A cysteine sits just past the end of a strand in the target, a Cupin 2 conserved barrel domain-containing protein from a Paracoccaceae bacterium, and a 65-residue minibinder is modelled against the surface around it. All structures and binding effects described here come from prediction, and none has been measured.

The target sequence is: MGLFLLCPDVHYPLHQHNALEIYYASSGTLQLQHGRKKMPFMIKSGGYSITPSNQVHSLTTSNEPCLLCYMWVSGTGTLLGPNWWWEEHKDGSWKRICWERQEDSSWAITGSEKLTKKIIDGSGDS

The starting binder is: MSLEIAKRRLRELIEFLRRSGVDVEIEELEDLYILYLTYGGRTSRVYVYLVDDPRKMLQPPEVKQ

Modelled complex:
């Protein structure tokens, strides 16, 4: 569990990870979107959201800061694993980029792959 | 500028905690504030990640003391 103090006008692009994630907005507001095709929704101060394991999601702050409490829950006993960022290309196609934590605790892009139907269906993107 | 707005919100939080009877010590690292909160003889650590870029929301390394 930890706190993110999000600056105004921050956009976290669509991403996914194996941990279930709970967001609690202790101050400010946060816009969330679960997948490319679902309507965005807002959590206000005192509100919360639950993002299932591997659900692709994005977040956007308004013109004020958001103090966001987050909690990661794993059924495997570890919270380590790749963090996938989804990216739209100029031709309208999509891929996801794999971020992996390195031995020195930095994060690096280790690969990318096109979004297959199997990936889309397994990411809650429908 | 957006970073300073967020830092002001953090200072407001710290002031509220202190008015509420919480002893607050702060350790500032790059893009991370560690708050040491003491209340009722118990001390807790709270990691506050200052986020002006979404890459700072990647899973942070575990910190053990």
């Amino acid at each position: 569990m930890g706190l993110f103090l999000l600056c105004p006008d921050v956009h976290y692009p669509l991403h996914q990870h194996n941990a279930l994630e709970i967001y609690y907005a202790s101050s400010g507001t946060l816009q969330l979107q679960h997948g490319r095709k679902k309507m965005p929704f807002m959590i206000k101060s005192g509100g919360y959201s639950i993002t299932p394991s591997n659900q692709v999601h994005s977040l956007t702050t308004s013109n004020e800061p958001c103090l966001l409490c987050y909690m990661w829950v794993s059924g495997t006993g570890t919270l380590l694993g790749p963090n996938w960022w989804w990216e739209e290309h100029k031709d309208g196609s999509w891929k996801r980029i794999c971020w992996e934590r390195q031995e020195d605790s930095s994060w690096a892009i280790t690969g990318s792959e096109k979004l297959t139907k199997k990936i889309i269906d397994g990411s809650g993107d429908s | 500028m957006s970073l300073e707005i967020a830092k002001r919100r953090l200072r407001e939080l710290i002031e509220f905690l202190r008015r509420s009877g919480v002893d607050v010590e702060i350790e500032e690292l790059e893009d991370l504030y560690i708050l040491y909160l003491t209340y009722g003889g118990r001390t807790s650590r709270v990691y506050v990640y200052l986020v002006d870029d979404p890459r700072k929301m990647l899973q942070p390394p575990e910190v053990k003391q």

That cysteine is C7. The binder's third strand pairs through backbone hydrogen bonds with target L3, L5 and C7. Its first helix lies against target C7, P8 and P65, while its second meets an aromatic patch that includes target Y12, W85 and W107. Every swap is made in the binder, on the running best, which at first is the starting design.

What happens with Y to F at position 49, in the third strand, and L to V at position 58, in the second helix? Predicted binding is weaker, and the pair is dropped. Binder Y49 ordinarily rests on target F4, and binder L58 reaches target N83, W85, W99 and W107. The variant cannot be placed reliably on the target, so its contacts offer no explanation.

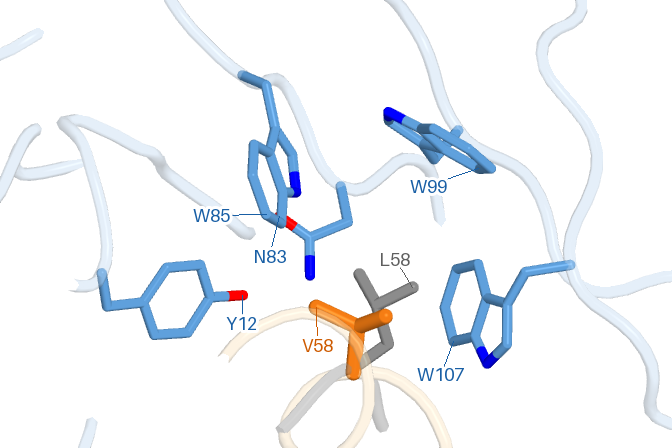
L to V at position 58 is shown with the old side chain in gray, the new in orange, and target Y12, N83, W85, W99 and W107 in blue. Each close-up shows one of several predicted models, with close polar atoms joined by dashes; the description keeps to bonds found in a majority of the models.

How about A to M at position 6 and R to S at position 9, in the first helix, with V to M at position 51, in the third strand? The calculation disfavors the set, and the start stands. Both methionines reach additional target residues, but position 51 loses its backbone bond to target C7. Serine also gives up the arginine's salt bridge to target E64 and hydrogen bond to S27. The added packing may not repay these polar losses.

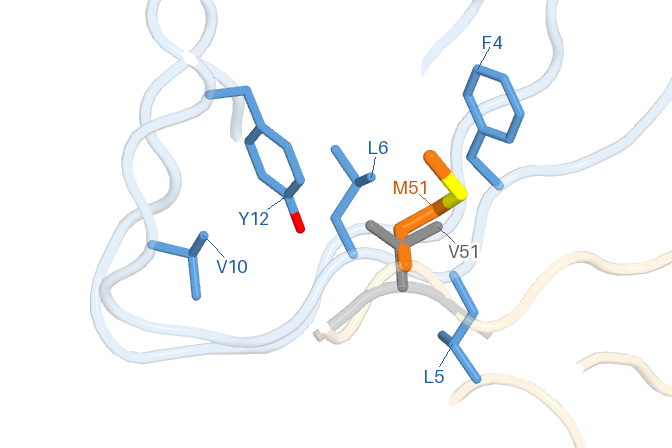
V to M at position 51 is shown with target F4, L5, L6, V10 and Y12.

Does K to T at position 64, in the binder's tail, matter? Predicted binding is essentially unchanged, and the swap is not kept. Neither side chain holds a lasting contact with the target.

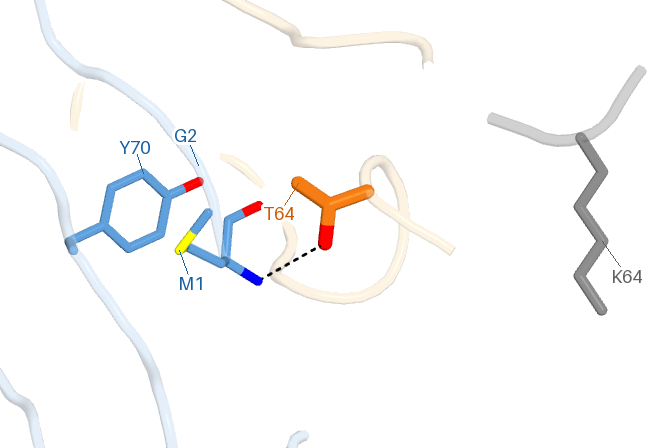
K to T at position 64 is shown near target M1, G2 and Y70, with the old binder laid onto the new pose.

What of Y to N at position 47, in the third strand? It performs about equally in silico and is left behind. Both residues bond to target L3 through the backbone, which needs no aromatic ring.

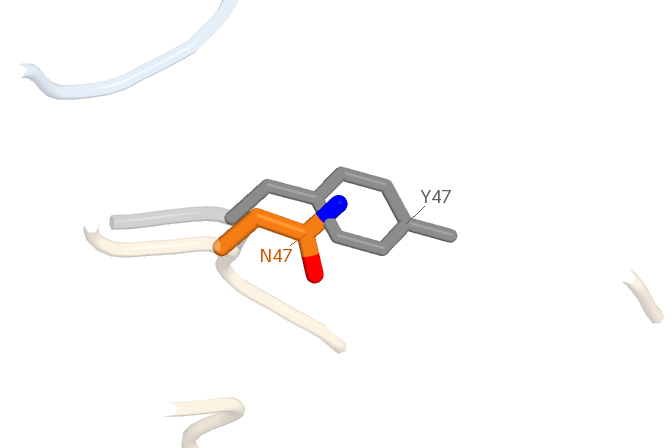
Y to N at position 47 is shown, with no target residue close enough to draw.

What follows from S to R at position 2, L to I at position 50 and K to T at position 64? The trio is predicted to improve binding and becomes the running best. In the first helix, serine's packing against target C7 and P8 gives way to a hydrogen bond from arginine to the backbone of P8. Binder position 50 still rests on target L5, and position 64 remains free. The new bond is a plausible cause, although isoleucine's preference for strands could also contribute.

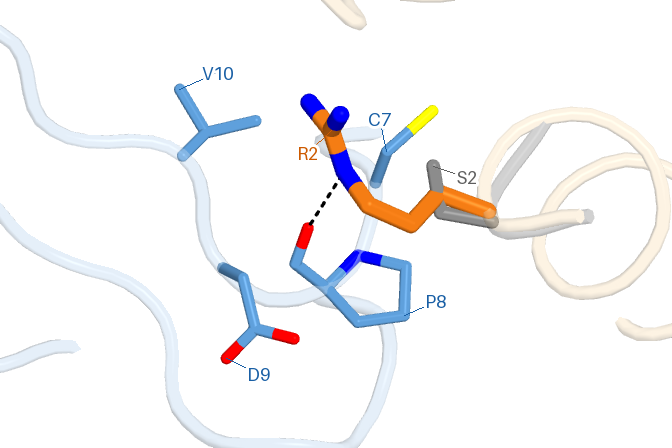
S to R at position 2 is shown with target C7, P8, D9 and V10.

And L to M at position 3, next along the helix? Predicted binding is stronger, and the swap is carried forward. Methionine only grazes target C7, as leucine does, but binder R2 gains a hydrogen bond to the backbone of target D9. The benefit may be indirect, with a flexible neighbour letting the arginine settle.

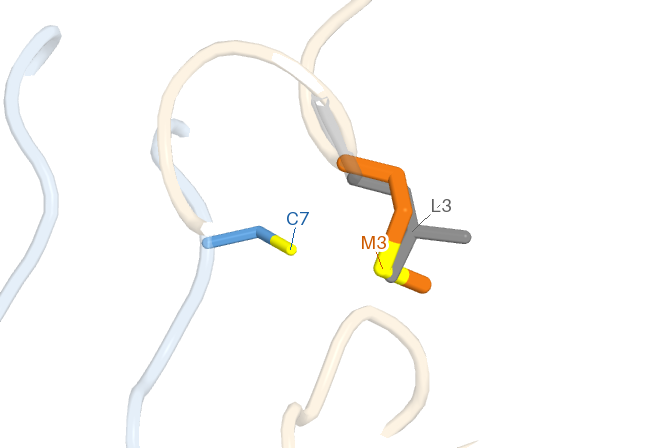
L to M at position 3 is shown beside target C7.

What do V to I at position 48 and P to W at position 54 bring? This step outperforms the running best in silico and replaces it. In the strand, isoleucine packs against target L3, which valine only brushes. In the second helix, tryptophan meets the same target residues as proline, H11, Y12, P13 and W85, but offers them a broader ring system. Binder M3 also settles onto target C7, while binder R55, M57 and L58 each shed a contact. Fuller nonpolar packing probably helps, but the credit cannot be divided.

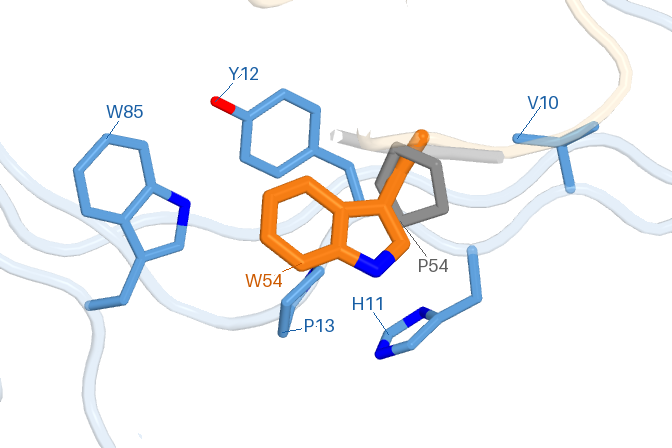
P to W at position 54 is shown with target V10, H11, Y12, P13 and W85.

Do I to T at position 5 and Y to F at position 49 shift anything? The calculation finds little difference, and neither is adopted. Threonine keeps the first helix's contacts with target P8 and P65. Phenylalanine preserves the strand pairing and the packing on target F4, suggesting that the tyrosine hydroxyl is dispensable.

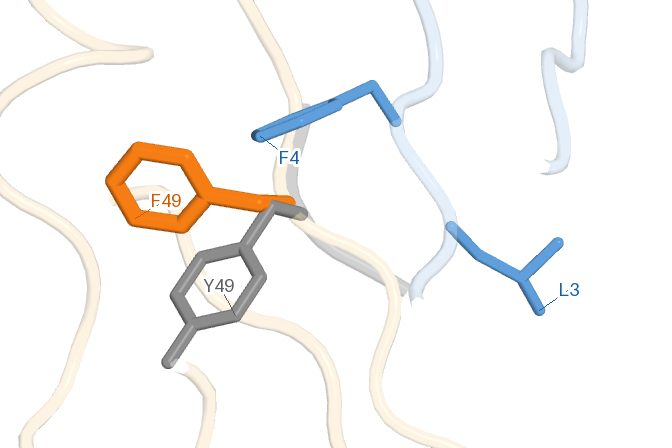
Y to F at position 49 is shown with target L3 and F4.

How do M to L at position 3 and W to V at position 54 fare? They are predicted to impair binding and are discarded. Of tryptophan's four target partners, the small valine keeps only Y12. Leucine slackens the contact with target C7, and binder R2 loses its bond to target D9, so both swaps may carry a cost.

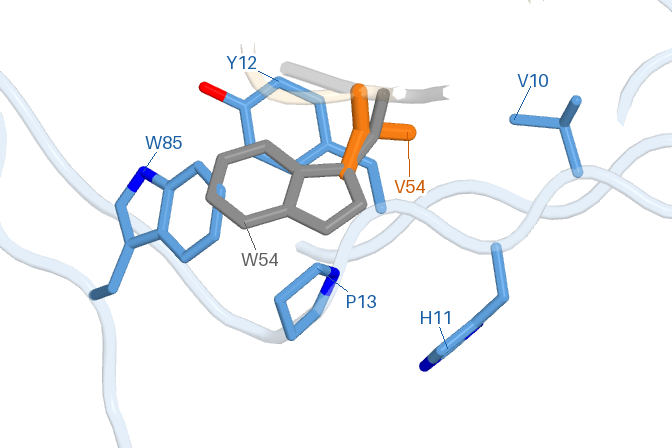
W to V at position 54 is shown with target V10, H11, Y12, P13 and W85.

What if A to V at position 6 accompanies L to A at position 58? Predicted binding is much weaker, and the running best stays. Alanine scarcely reaches target W85 and W107, which leucine covers, and the backbone bond to W107 disappears. Valine keeps target L5, C7 and P65 as neighbours, yet binder R2 loses both hydrogen bonds and binder M3 its packing. Crowding under one helix and a gap under the other could each be responsible.

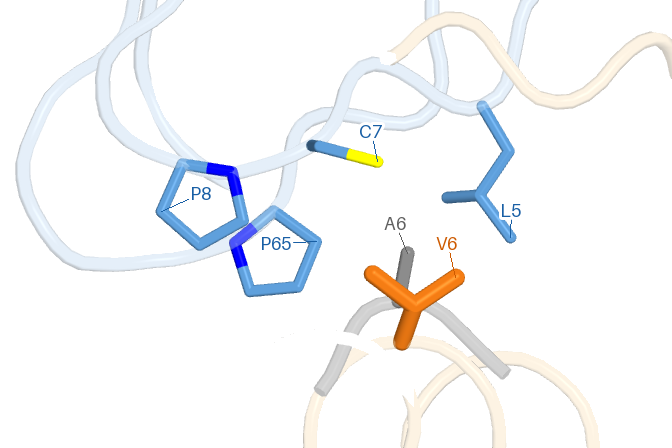
A to V at position 6 is shown with target L5, C7, P8 and P65.

Does removing a charge, with E to A at position 62, have an effect? The prediction hardly moves, and glutamate stays. This tail position makes no persistent target contact with either residue.

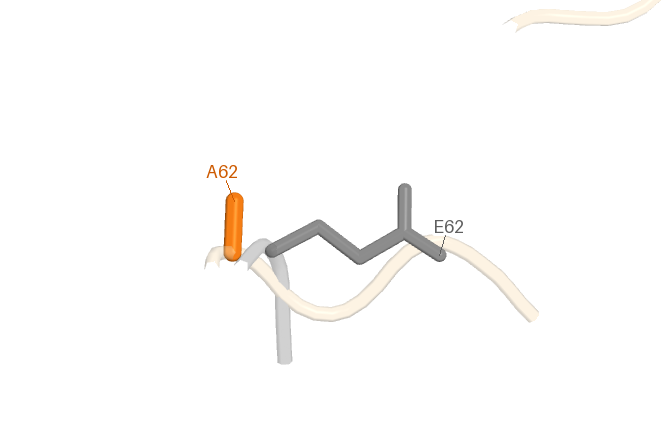
E to A at position 62 is shown, with no target residue near enough to draw.

What about A to E at position 6 with V to I at position 63? The pair is strongly disfavored by the calculation and is set aside. Glutamate puts a larger, charged group against the nonpolar target residues L5, C7 and P65, and again binder R2 loses its hydrogen bonds and binder M3 its packing. The tail swap forfeits only a glancing touch on target M1, making position 6 the likelier cause.

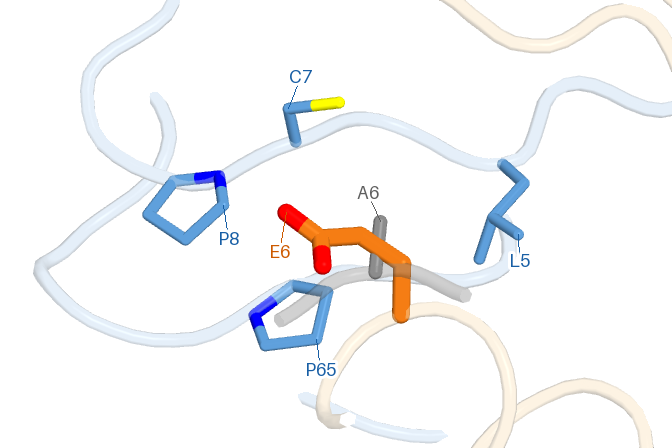
A to E at position 6 is shown with target L5, C7, P8 and P65.

Where do R to Y at position 9, V to M at position 51 and L to M at position 58 lead? The variant underperforms by a wide margin in silico and is dropped. Tyrosine retains a hydrogen bond to target S27 but loses the salt bridge to target E64 and the bond to the backbone of P65. The methionines keep their predecessors' contacts, with binder M58 adding target W99. Losing arginine is the most visible explanation, though the methionines may also fit less well.

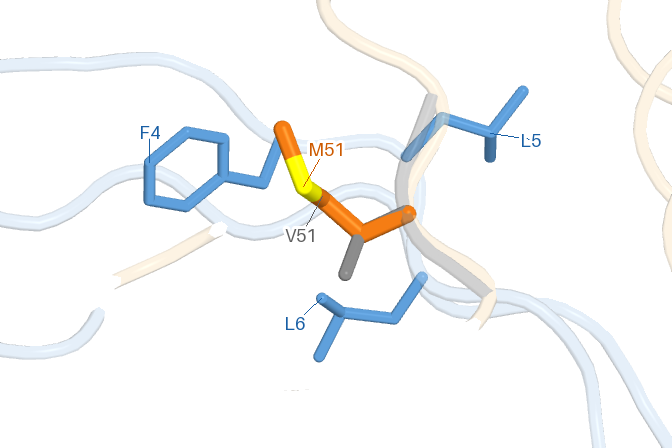
V to M at position 51 is shown with target F4, L5 and L6.

What does an aromatic ring do in the tail, with P to F at position 60? Predicted binding stays level, and proline remains. Its faint contacts with target Y70 and R101 vanish in the variant, where phenylalanine finds no stable partner, although binder V63 comes to rest on target F4.

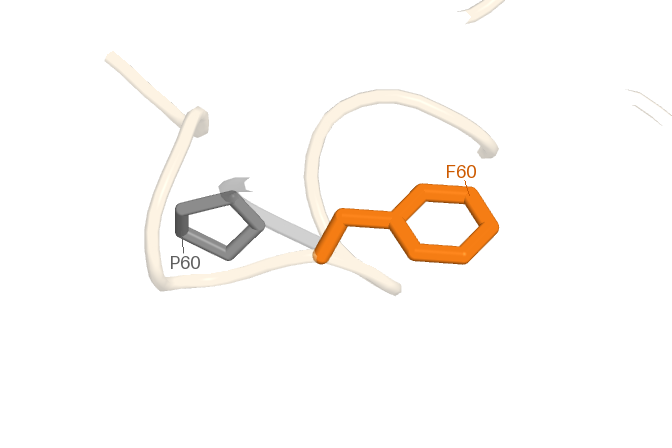
P to F at position 60 is shown with the old binder laid onto the new pose and no target residue in drawing range.

How does the binder respond to L to Y at position 29, W to P at position 54 and P to F at position 60? Predicted binding weakens, so none is kept. Position 29, in the first strand, stays off the interface, and position 60 merely skims target F4. Proline touches the same four target residues as tryptophan, while binder R2 loses its bond to target D9. Since the swap at 60 is neutral alone, the smaller ring at 54 is the leading suspect.

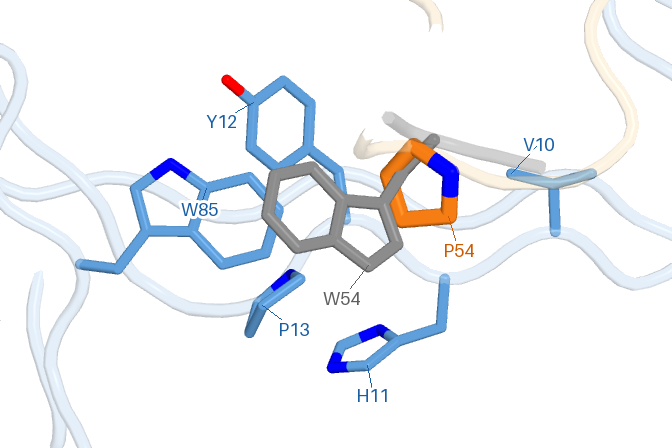
W to P at position 54 is shown with target V10, H11, Y12, P13 and W85.

What comes of R to E at position 55, P to F at position 60 and P to Q at position 61? The calculation gives roughly a tie, and the running best holds. Position 55 engages the target in neither form. In the tail, binder F60 packs against target F4, binder Q61 contacts target Y70 and R101, and binder E62 bonds to Y70, while binder W54 loses target H11. The cost of ordering a loose tail may offset its new contacts.

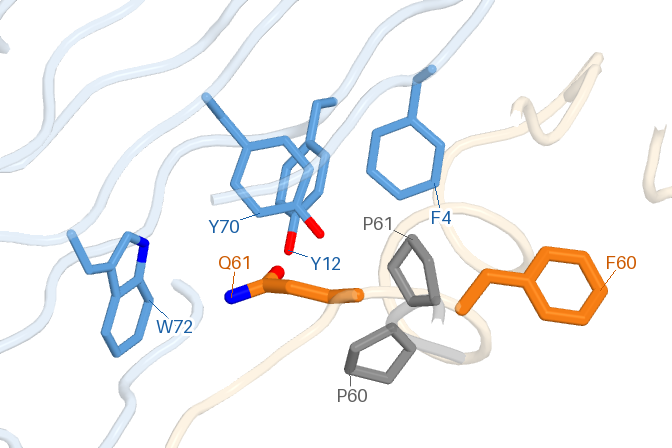
P to Q at position 61 and P to F at position 60 are shown with target F4, Y12, Y70 and W72, the old binder laid onto the new pose.

What results from R to Y at position 9, I to M at position 48 and D to E at position 52? The combination is predicted to impair binding and is not taken up. Methionine extends the packing from target L3 to F4 and L5, and loop position 52 stays on target C7. Tyrosine again lacks arginine's links to target E64 and the P65 backbone, and binder M3 and A6 each lose a contact, which suggests a loosened first helix.

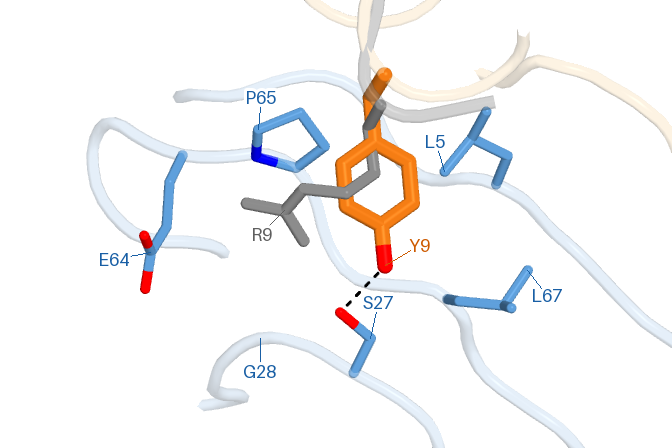
R to Y at position 9 is shown with target L5, S27, G28, E64, P65 and L67.

The best design overall thus comes from the seventh step and carries R2, M3, I48, I50, W54 and T64. Its predicted binding is far stronger than that of the start, and its interface is modelled with confidence.

Its sequence is: MRMEIAKRRLRELIEFLRRSGVDVEIEELEDLYILYLTYGGRTSRVYIYIVDDWRKMLQPPEVTQ

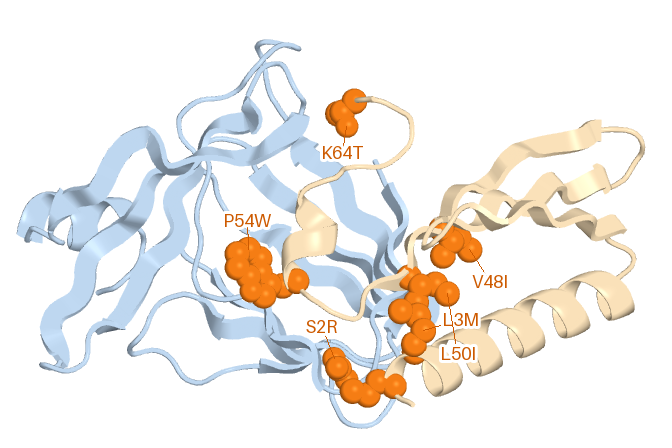
The whole complex is shown with the target in pale blue, the binder in pale orange, and side chains that differ from the start as orange spheres.

So what does this target want from a binder? The predictions favor a strand paired with the target's backbone from L3 to C7, with branched nonpolar residues at binder positions 48, 50 and 51 and an aromatic ring at 49. In the first helix, they favor arginine at 2 for the backbone of target P8 and D9, methionine at 3, a small alanine at 6, and arginine at 9 for target E64 and S27. In the second helix, they favor tryptophan at 54 and leucine at 58 against the target's aromatic patch, alongside the unvaried binder M57.

They disfavor designs with bulk or charge at position 6, no arginine at 9, methionine at 51, or smaller side chains at 54 or 58, though these lessons all rest on swaps made in combination. Reworking the tail, even when it adds contacts, brings no predicted gain.